Designing a minibinder against a deazaflavin-dependent oxidoreductase

The target is a nitroreductase family deazaflavin-dependent oxidoreductase from Micrococcales.

Target sequence: MRGAKLCARRVSPIAWNVCSSEIASTGVNNDVIEALHRSQIIDLTTTGRRSGLPRRIEIFLHYEDGVLFITGMPRRDRTRDWIRNITADPHVIVHLKQGIEVDIPARARVITDPHEARPLIEAAARRWRRDDVEEMIAHSPLIVLTVAPSPPA

Starting binder sequence: QSSDEAFMESQLKQMLKEIAANPNDKEFIREVRKYYKKDPVFRRIAKKLAKKDPELLAVVEFFFIQ

This is the structural model for those sequences.
Amino acid sequence: MRGAKLCARRVSPIAWNVCSSEIASTGVNNDVIEALHRSQIIDLTTTGRRSGLPRRIEIFLHYEDGVLFITGMPRRDRTRDWIRNITADPHVIVHLKQGIEVDIPARARVITDPHEARPLIEAAARRWRRDDVEEMIAHSPLIVLTVAPSPPA
Amino acid sequence: QSSDEAFMESQLKQMLKEIAANPNDKEFIREVRKYYKKDPVFRRIAKKLAKKDPELLAVVEFFFIQ
Repeated sequence: MRGAKLCARRVSPIAWNVCSSEIASTGVNNDVIEALHRSQIIDLTTTGRRSGLPRRIEIFLHYEDGVLFITGMPRRDRTRDWIRNITADPHVIVHLKQGIEVDIPARARVITDPHEARPLIEAAARRWRRDDVEEMIAHSPLIVLTVAPSPPA
Repeated sequence: QSSDEAFMESQLKQMLKEIAANPNDKEFIREVRKYYKKDPVFRRIAKKLAKKDPELLAVVEFFFIQ
């Protein structure tokens, strides 16, 4: 009923494959992709859950085995503001600022499943030089980022 | 390694700022002091941060060096 904005709505099996392939090739450029493959200090912009205004913080972006994630120190007694903002609105902006300067739209997913969390937390614990991985799994904030397809540079 | 130290610096900066904002949170301060005592890299980074920010210098000197 509603028309597709980006790709042909109704196609034969052959035309569909060509259309899907061409759309898939419009992602971020190689320099941005390579920059995302480095763990680094970034700025993260979330939407303030009460104000609706952008909230920008400096934070460390991890890249491990194809996964972009953000975590922090464990706290039993509080939830971070940026976690609360992401829970209300999962759309964020990643600002790379080391080597390349670019804003990247992304979607954040809060990770609460300990089995999904473990490999990510273990990687962060090695960087932190922590040996209390179970405390981090239970009480550290953790989000995974999915990068939206990039607009033209 | 550079990215490991950048992560440790980011986390320690947040921890020190939280202590500055809540200097009566004894349990949290005890936890941060454990990392400061255990890891010479943590101590070096804490001192680096303290050189750049007088508020963080006060935290390090009052809670960790004494």

All structures and binding changes here come from computation on predicted interfaces, not from measurement.

Is predicted binding worse or better with D4G+M15F in the starting binder?

Result: Worse. In the binder's first helix, Asp4 forms a salt bridge with target Arg127, and Met15 rests against target Met73 and Trp128. The mutant has no reliable docked structure, so its contacts are unknown. The starting design remains the current lead.

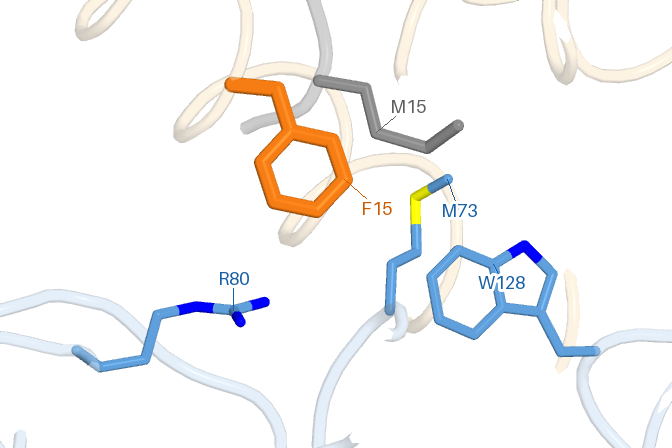
M15F beside target Met73, Arg80 and Trp128, with the old side chain gray, the new one orange and target residues blue. The close-ups each come from a single predicted structure, whose polar contacts are dashed; only those that persist from model to model count as bonds in the text.

In which direction does D4E+A6L shift predicted affinity?

Result: Neither; it stays about level. Glu4 still touches target Arg127 but loses the salt bridge, while binder Ser3 gains a hydrogen bond to that arginine, perhaps compensating. Leu6 meets target Phe60 as alanine does. Neither mutation is kept.

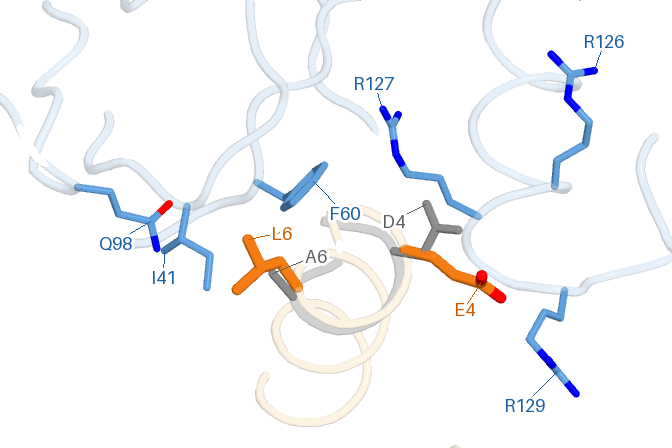
D4E+A6L near target Ile41, Phe60, Gln98 and Arg127.

Would we expect M8L+E18A to bind less well than the current lead?

Result: Yes, weaker binding is expected. Binder Met8 contacts target Trp128 and Arg129, and Glu18 pairs with target Arg75 and Arg78. Alanine cannot make those salt bridges, a plausible cost, though the new pose is uncertain.

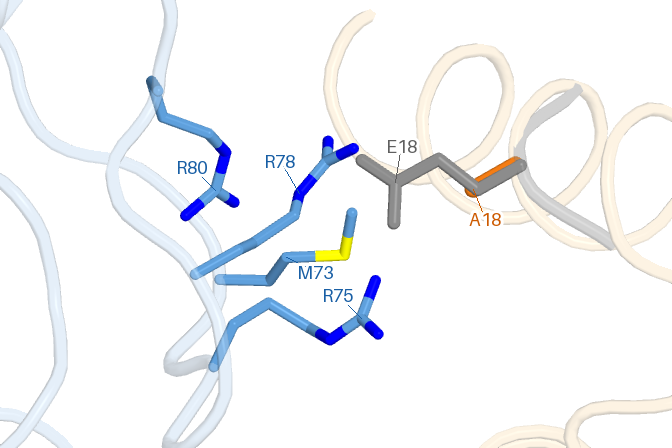
E18A overlaid on the earlier pose, near target Arg75 and Arg78.

Is D4F+V41A neutral for binding?

Result: No, it is predicted to be highly detrimental. A bulky ring replaces the acid facing target Arg127, and Val41, in the binder's third helix, is trimmed where it meets target Arg129. Without a dependable pose, the size of the loss goes unexplained.

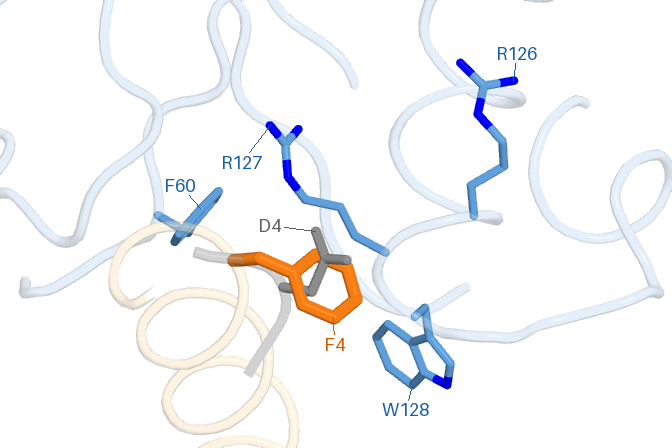
D4F overlaid on the earlier pose, near target Arg127 and Trp128.

With S3L+E18L, would the binder hold on more firmly?

Result: No, far less firmly in the prediction. Binder Ser3 only grazes the target, whereas Glu18 pairs with target Arg75 and Arg78. Leucine offers those arginines no countercharge, which may matter, but the mutant's contacts are unresolved.

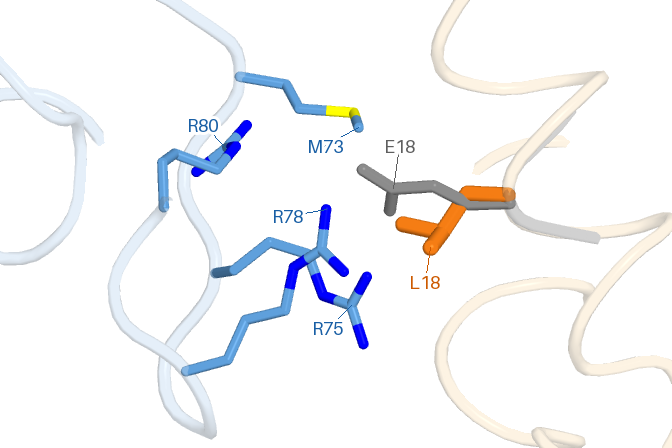
E18L overlaid on the earlier pose, near target Arg75 and Arg78.

Does A6E+V41E make modelled binding better or worse?

Result: Worse, with no trustworthy pose. Binder Ala6 lies against target Phe60, where a charge may be unwelcome. An acid at binder position 41 might seem suited to target Arg129, but any benefit fails to carry the pair.

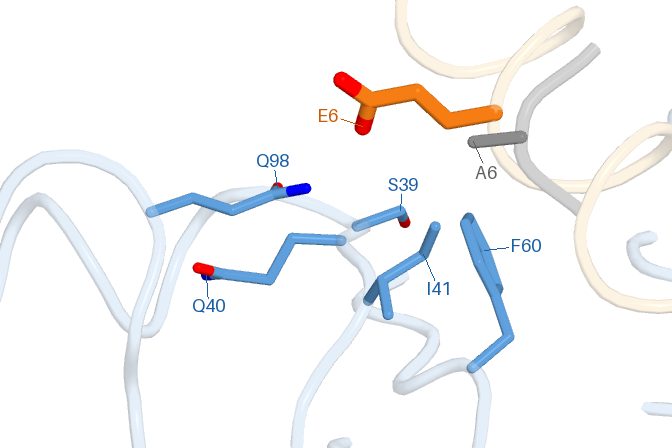
A6E near target Ile41, Phe60 and Gln98.

Which way does D4N+F7W+M8L+E18N move affinity?

Result: Sharply downward, by prediction. Binder Phe7 nestles among target Phe60, His62, Ala124, Arg127 and Trp128, and tryptophan may be too large there. The asparagines also remove charges used in salt bridges. With four mutations and no clear pose, we cannot apportion blame.

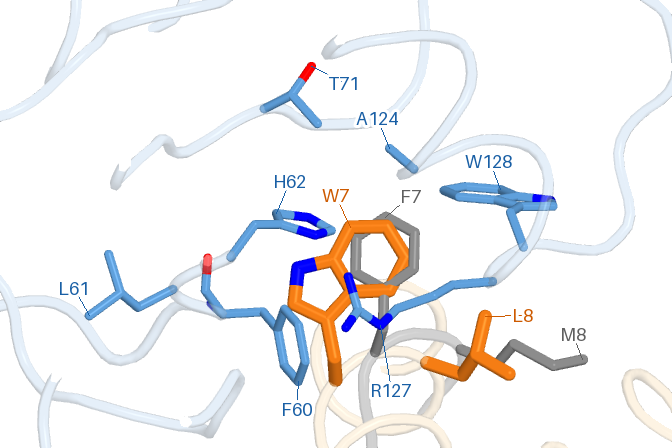
F7W+M8L overlaid on the earlier pose, near target Phe60, His62 and Trp128.

Should we anticipate weaker binding from M8D+Q11L?

Result: Yes, it is predicted to weaken. Binder Gln11 hydrogen bonds to the backbone of target Met73, which a leucine side chain cannot do. Asp8 replaces a greasy contact against target Trp128 with a charge. Either could hurt, and the new arrangement is uncertain.

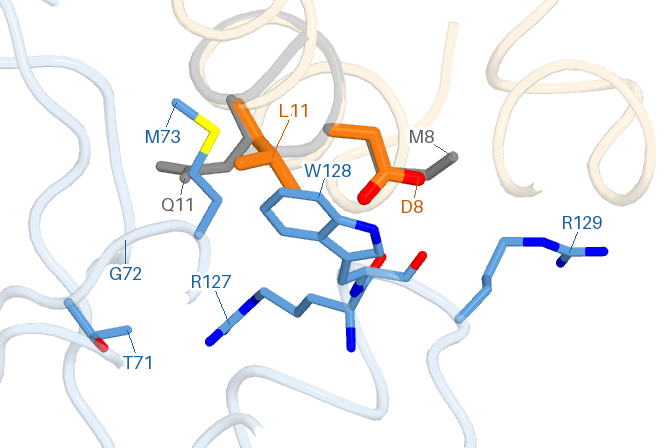
M8D+Q11L overlaid on the earlier pose, near target Gly72, Met73 and Trp128.

Does F7V+F42P leave binding unaffected?

Result: No, computed binding suffers. Both binder phenylalanines touch target Trp128. No reliable pose emerges, but valine probably underfills the site of Phe7, and proline may distort the third helix.

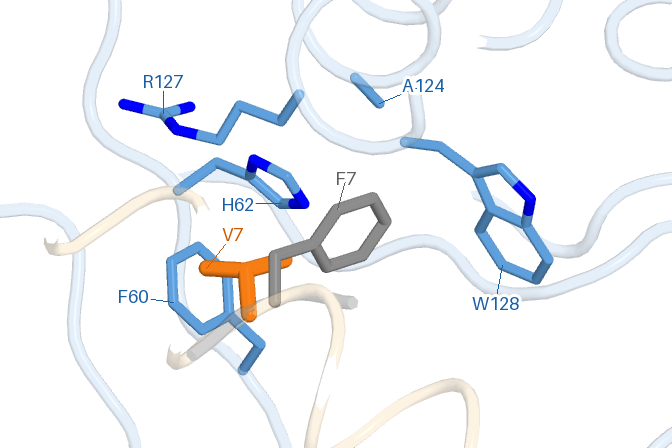
F7V overlaid on the earlier pose, near target Phe60, His62 and Trp128.

Would F7W+Y35W give a firmer grip?

Result: No, the predicted grip is much looser. Tyr35, in the binder's second helix, hydrogen bonds to target Arg130 and Asp132. Tryptophan lacks its hydroxyl, and Trp7 may again be crowded. Both ideas are inferences, since the mutant cannot be placed with confidence.

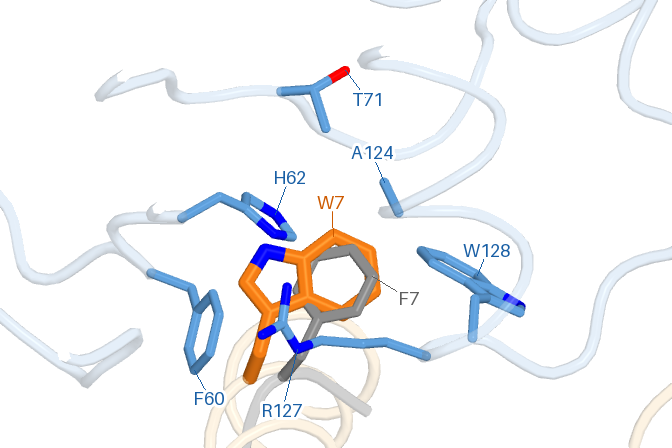
F7W overlaid on the earlier pose, near target Phe60, Thr71 and Trp128.

Is computed binding worse or better with S3Y+F42R?

Result: Worse. Tyrosine adds bulk at the lightly engaged binder Ser3, while arginine replaces the ring that meets target Trp128. A positive charge near this arginine-rich surface may be repelled, though no settled pose shows it.

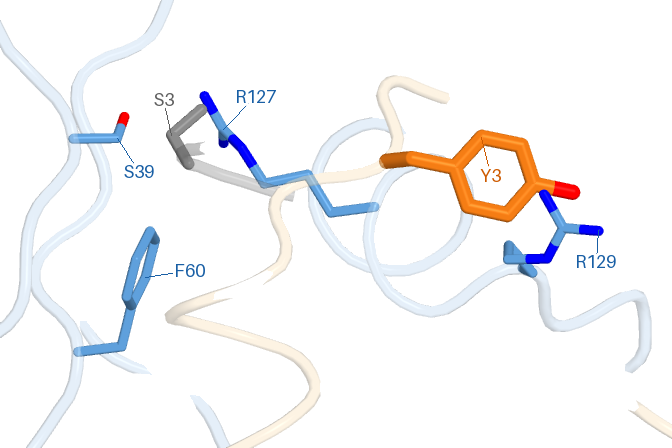
S3Y overlaid on the earlier pose, near target Ser39, Phe60 and Arg127.

Where does F7H+F28D send affinity?

Result: Downward, the prediction says, leaving the new contacts unclear. Histidine is smaller and more polar than binder Phe7 and may suit its largely aromatic surroundings less well. Asp28 could attract target Arg75, but sacrifices the ring that lies against it.

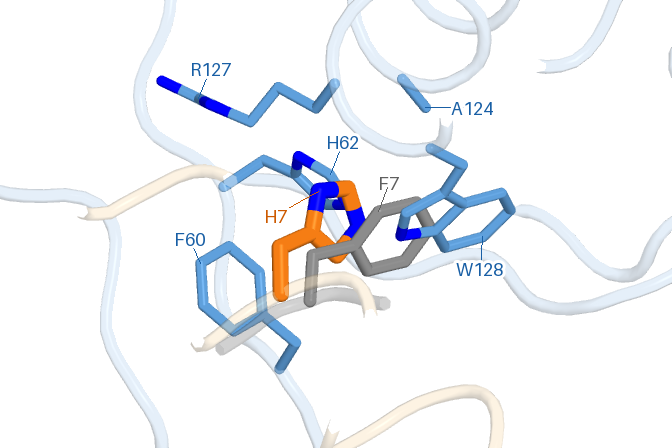
F7H among target Phe60, His62, Ala124, Arg127 and Trp128.

Would we expect M15F+D39N to fall short of the current lead?

Result: Yes, weaker binding is expected. Binder Asp39, in a loop, loses the charge that pairs with target Arg129, and phenylalanine may fit beside target Met73 less well than methionine. The pose is too uncertain to check either idea.

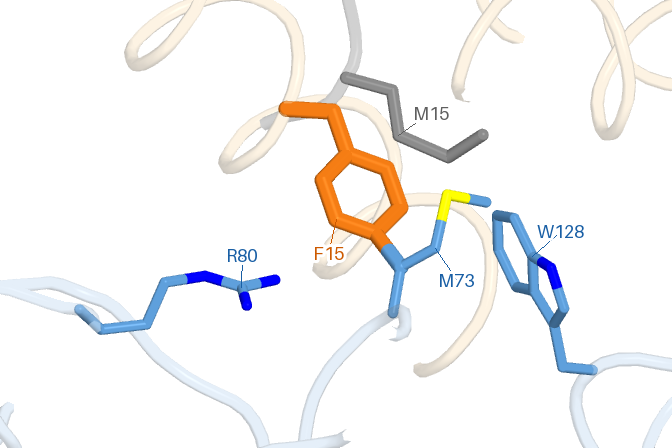
M15F near target Met73, Arg80 and Trp128.

Is D4T+D39E a neutral change?

Result: No, predicted binding drops steeply. The original binder aspartates pair with target Arg127 and Arg129. Threonine removes one charge, while glutamate keeps the other on a longer arm. These contacts do not explain so large a drop, and the new ones are unknown.

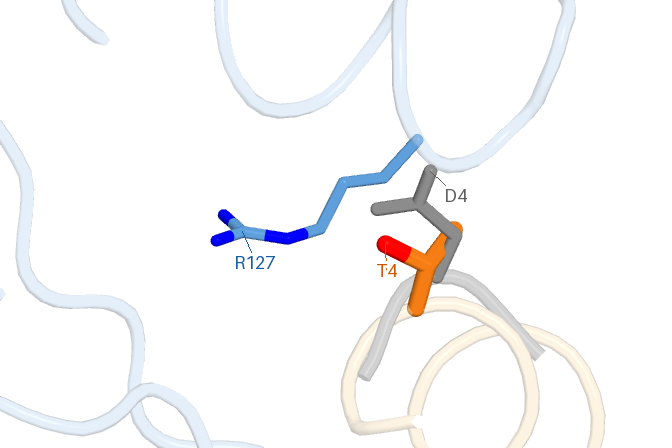
D4T overlaid on the earlier pose, beside target Arg127.

If the binder carried E18D+E27K, would it hold the target more tightly?

Result: Yes, more tightly by prediction, and this design becomes the current lead. The shorter Asp18 keeps the salt bridge to target Arg75 but gives up Arg78. Position 27 makes no steady contact before or after, and binder Ser3 gains a hydrogen bond to target Arg127. The contacts offer no clear explanation for the gain.

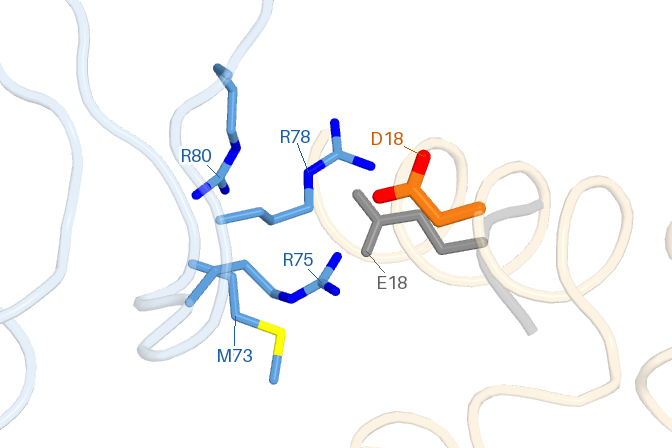
E18D near target Met73, Arg75, Arg78 and Arg80.

On this new lead, is predicted binding worse or better with D18H+E31V?

Result: Worse, so both are dropped. Binder Glu31 only brushes target Met73, while Asp18 pairs with target Arg75. The pose is unreliable, but removing the acid at position 18 again accompanies a loss, suggesting that its charge matters.

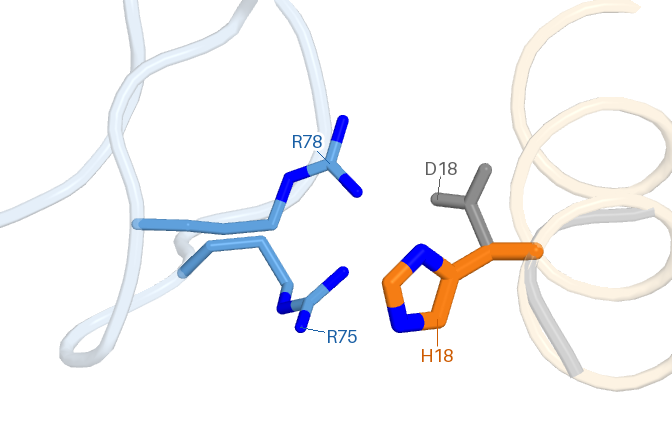
D18H overlaid on the earlier pose, near target Arg75 and Arg78.

In which direction does D4G+A6Q+Q11E+V41T shift affinity?

Result: Upward in the prediction, and all four are carried forward. Gln6 keeps the contact with target Phe60, reaches target Ile41, and hydrogen bonds to that residue's backbone and to target Gln98. Glu11 retains the bond to the backbone of target Met73, and its new charge pairs with target Arg80.

These gains may outweigh the loss of the salt bridge from binder Asp4 to target Arg127, and of the contact from binder Met8 to target Arg129. Thr41, like valine in the preceding lead, hardly reaches the target.

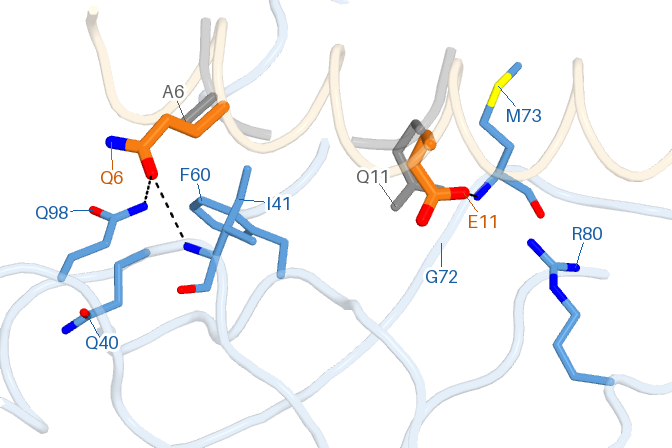
A6Q+Q11E near target Ile41, Phe60, Met73, Arg80 and Gln98.

Should S10V+M15H bind less well than the current lead?

Result: No, far better binding is predicted, and both are kept. Binder Ser10 only skims a target strand, whereas valine's branched, nonpolar side chain settles against target Ile41, Glu58 and Ile59. His15 preserves methionine's contact with target Met73 and adds packing and a hydrogen bond with target Arg75, a bond the phenylalanine ring tried earlier cannot offer.

Elsewhere, binder Phe7 reaches target Thr71, Lys27 pairs with target Asp77, and Phe28 meets target Arg78, although Gln6 loses its backbone bond. Neither mutation can claim the gain alone.

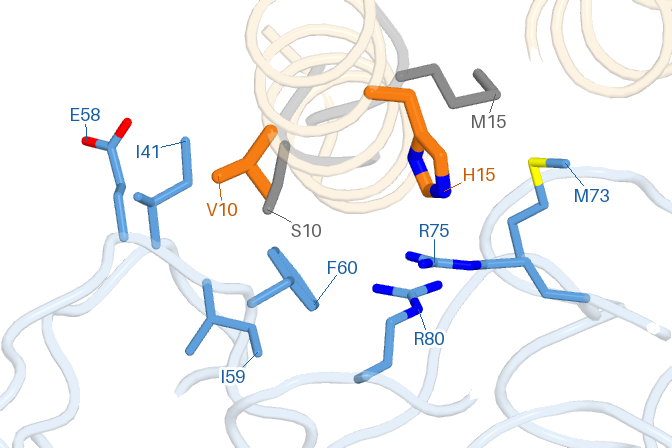
S10V+M15H near target Ile41, Glu58, Ile59, Met73 and Arg75.

Is S3L+R30G neutral as far as binding goes?

Result: No, it is predicted to be detrimental, and the current lead stands. Leu3 touches target Ser39, Phe60 and Arg127 but forfeits serine's hydrogen bond to that arginine. Binder position 30 has no steady target contact either way, yet glycine may loosen the second helix. Consistent with that, binder Lys27 loses target Asp77, and Glu31 loses its bond to the backbone of target Arg76.

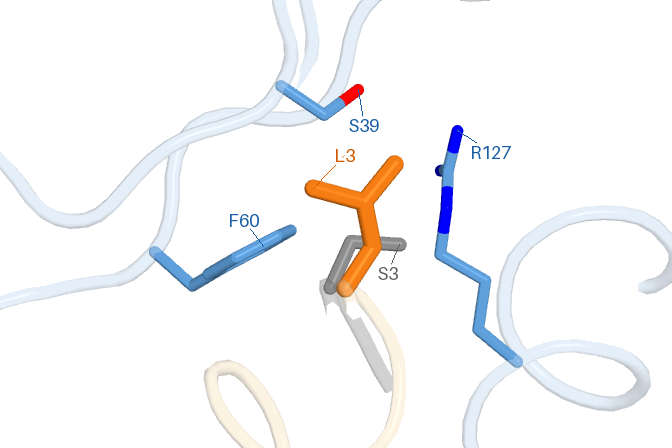
S3L near target Ser39, Phe60 and Arg127.

The best design overall carries D4G+A6Q+S10V+Q11E+M15H+E18D+E27K+V41T. It is predicted to bind far better than the start, with a confidently modelled interface.

Final sequence: QSSGEQFMEVELKQHLKDIAANPNDKKFIREVRKYYKKDPTFRRIAKKLAKKDPELLAVVEFFFIQ

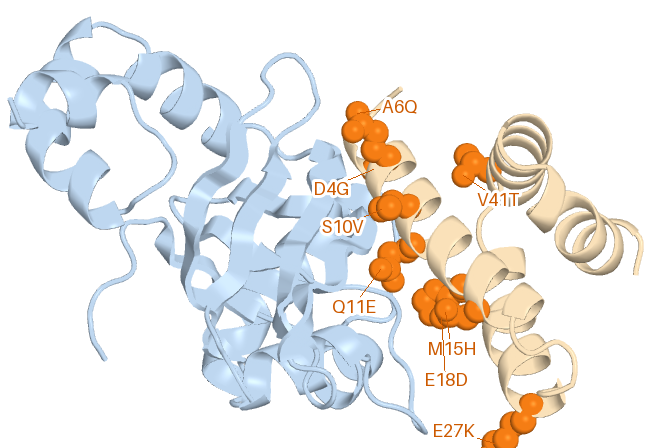
The final complex, with the target pale blue, the binder pale orange and side chains that differ from the start as orange spheres.

What, then, does this target want? Along the binder's first helix, the predictions favor phenylalanine at 7 among target Phe60, His62 and Trp128, and a compact nonpolar residue at 10 against target Ile41 and Ile59. Around these they favor polar partners: Ser3 for target Arg127, Gln6 for target Gln98, Glu11 for target Arg80 and the Met73 backbone, and His15 for target Arg75. In the second helix, aromatic Phe28 and Tyr35 lie against target arginines, while Lys27 and Glu31 engage target Asp77 and the Arg76 backbone.

The predictions disfavor replacing binder Phe7 or Phe42, putting bulky residues at 3, and removing the acid at 18, although that acid makes no steady contact in the final complex. Since every design changes several residues together, these are trends among combinations, not proven effects of single mutations.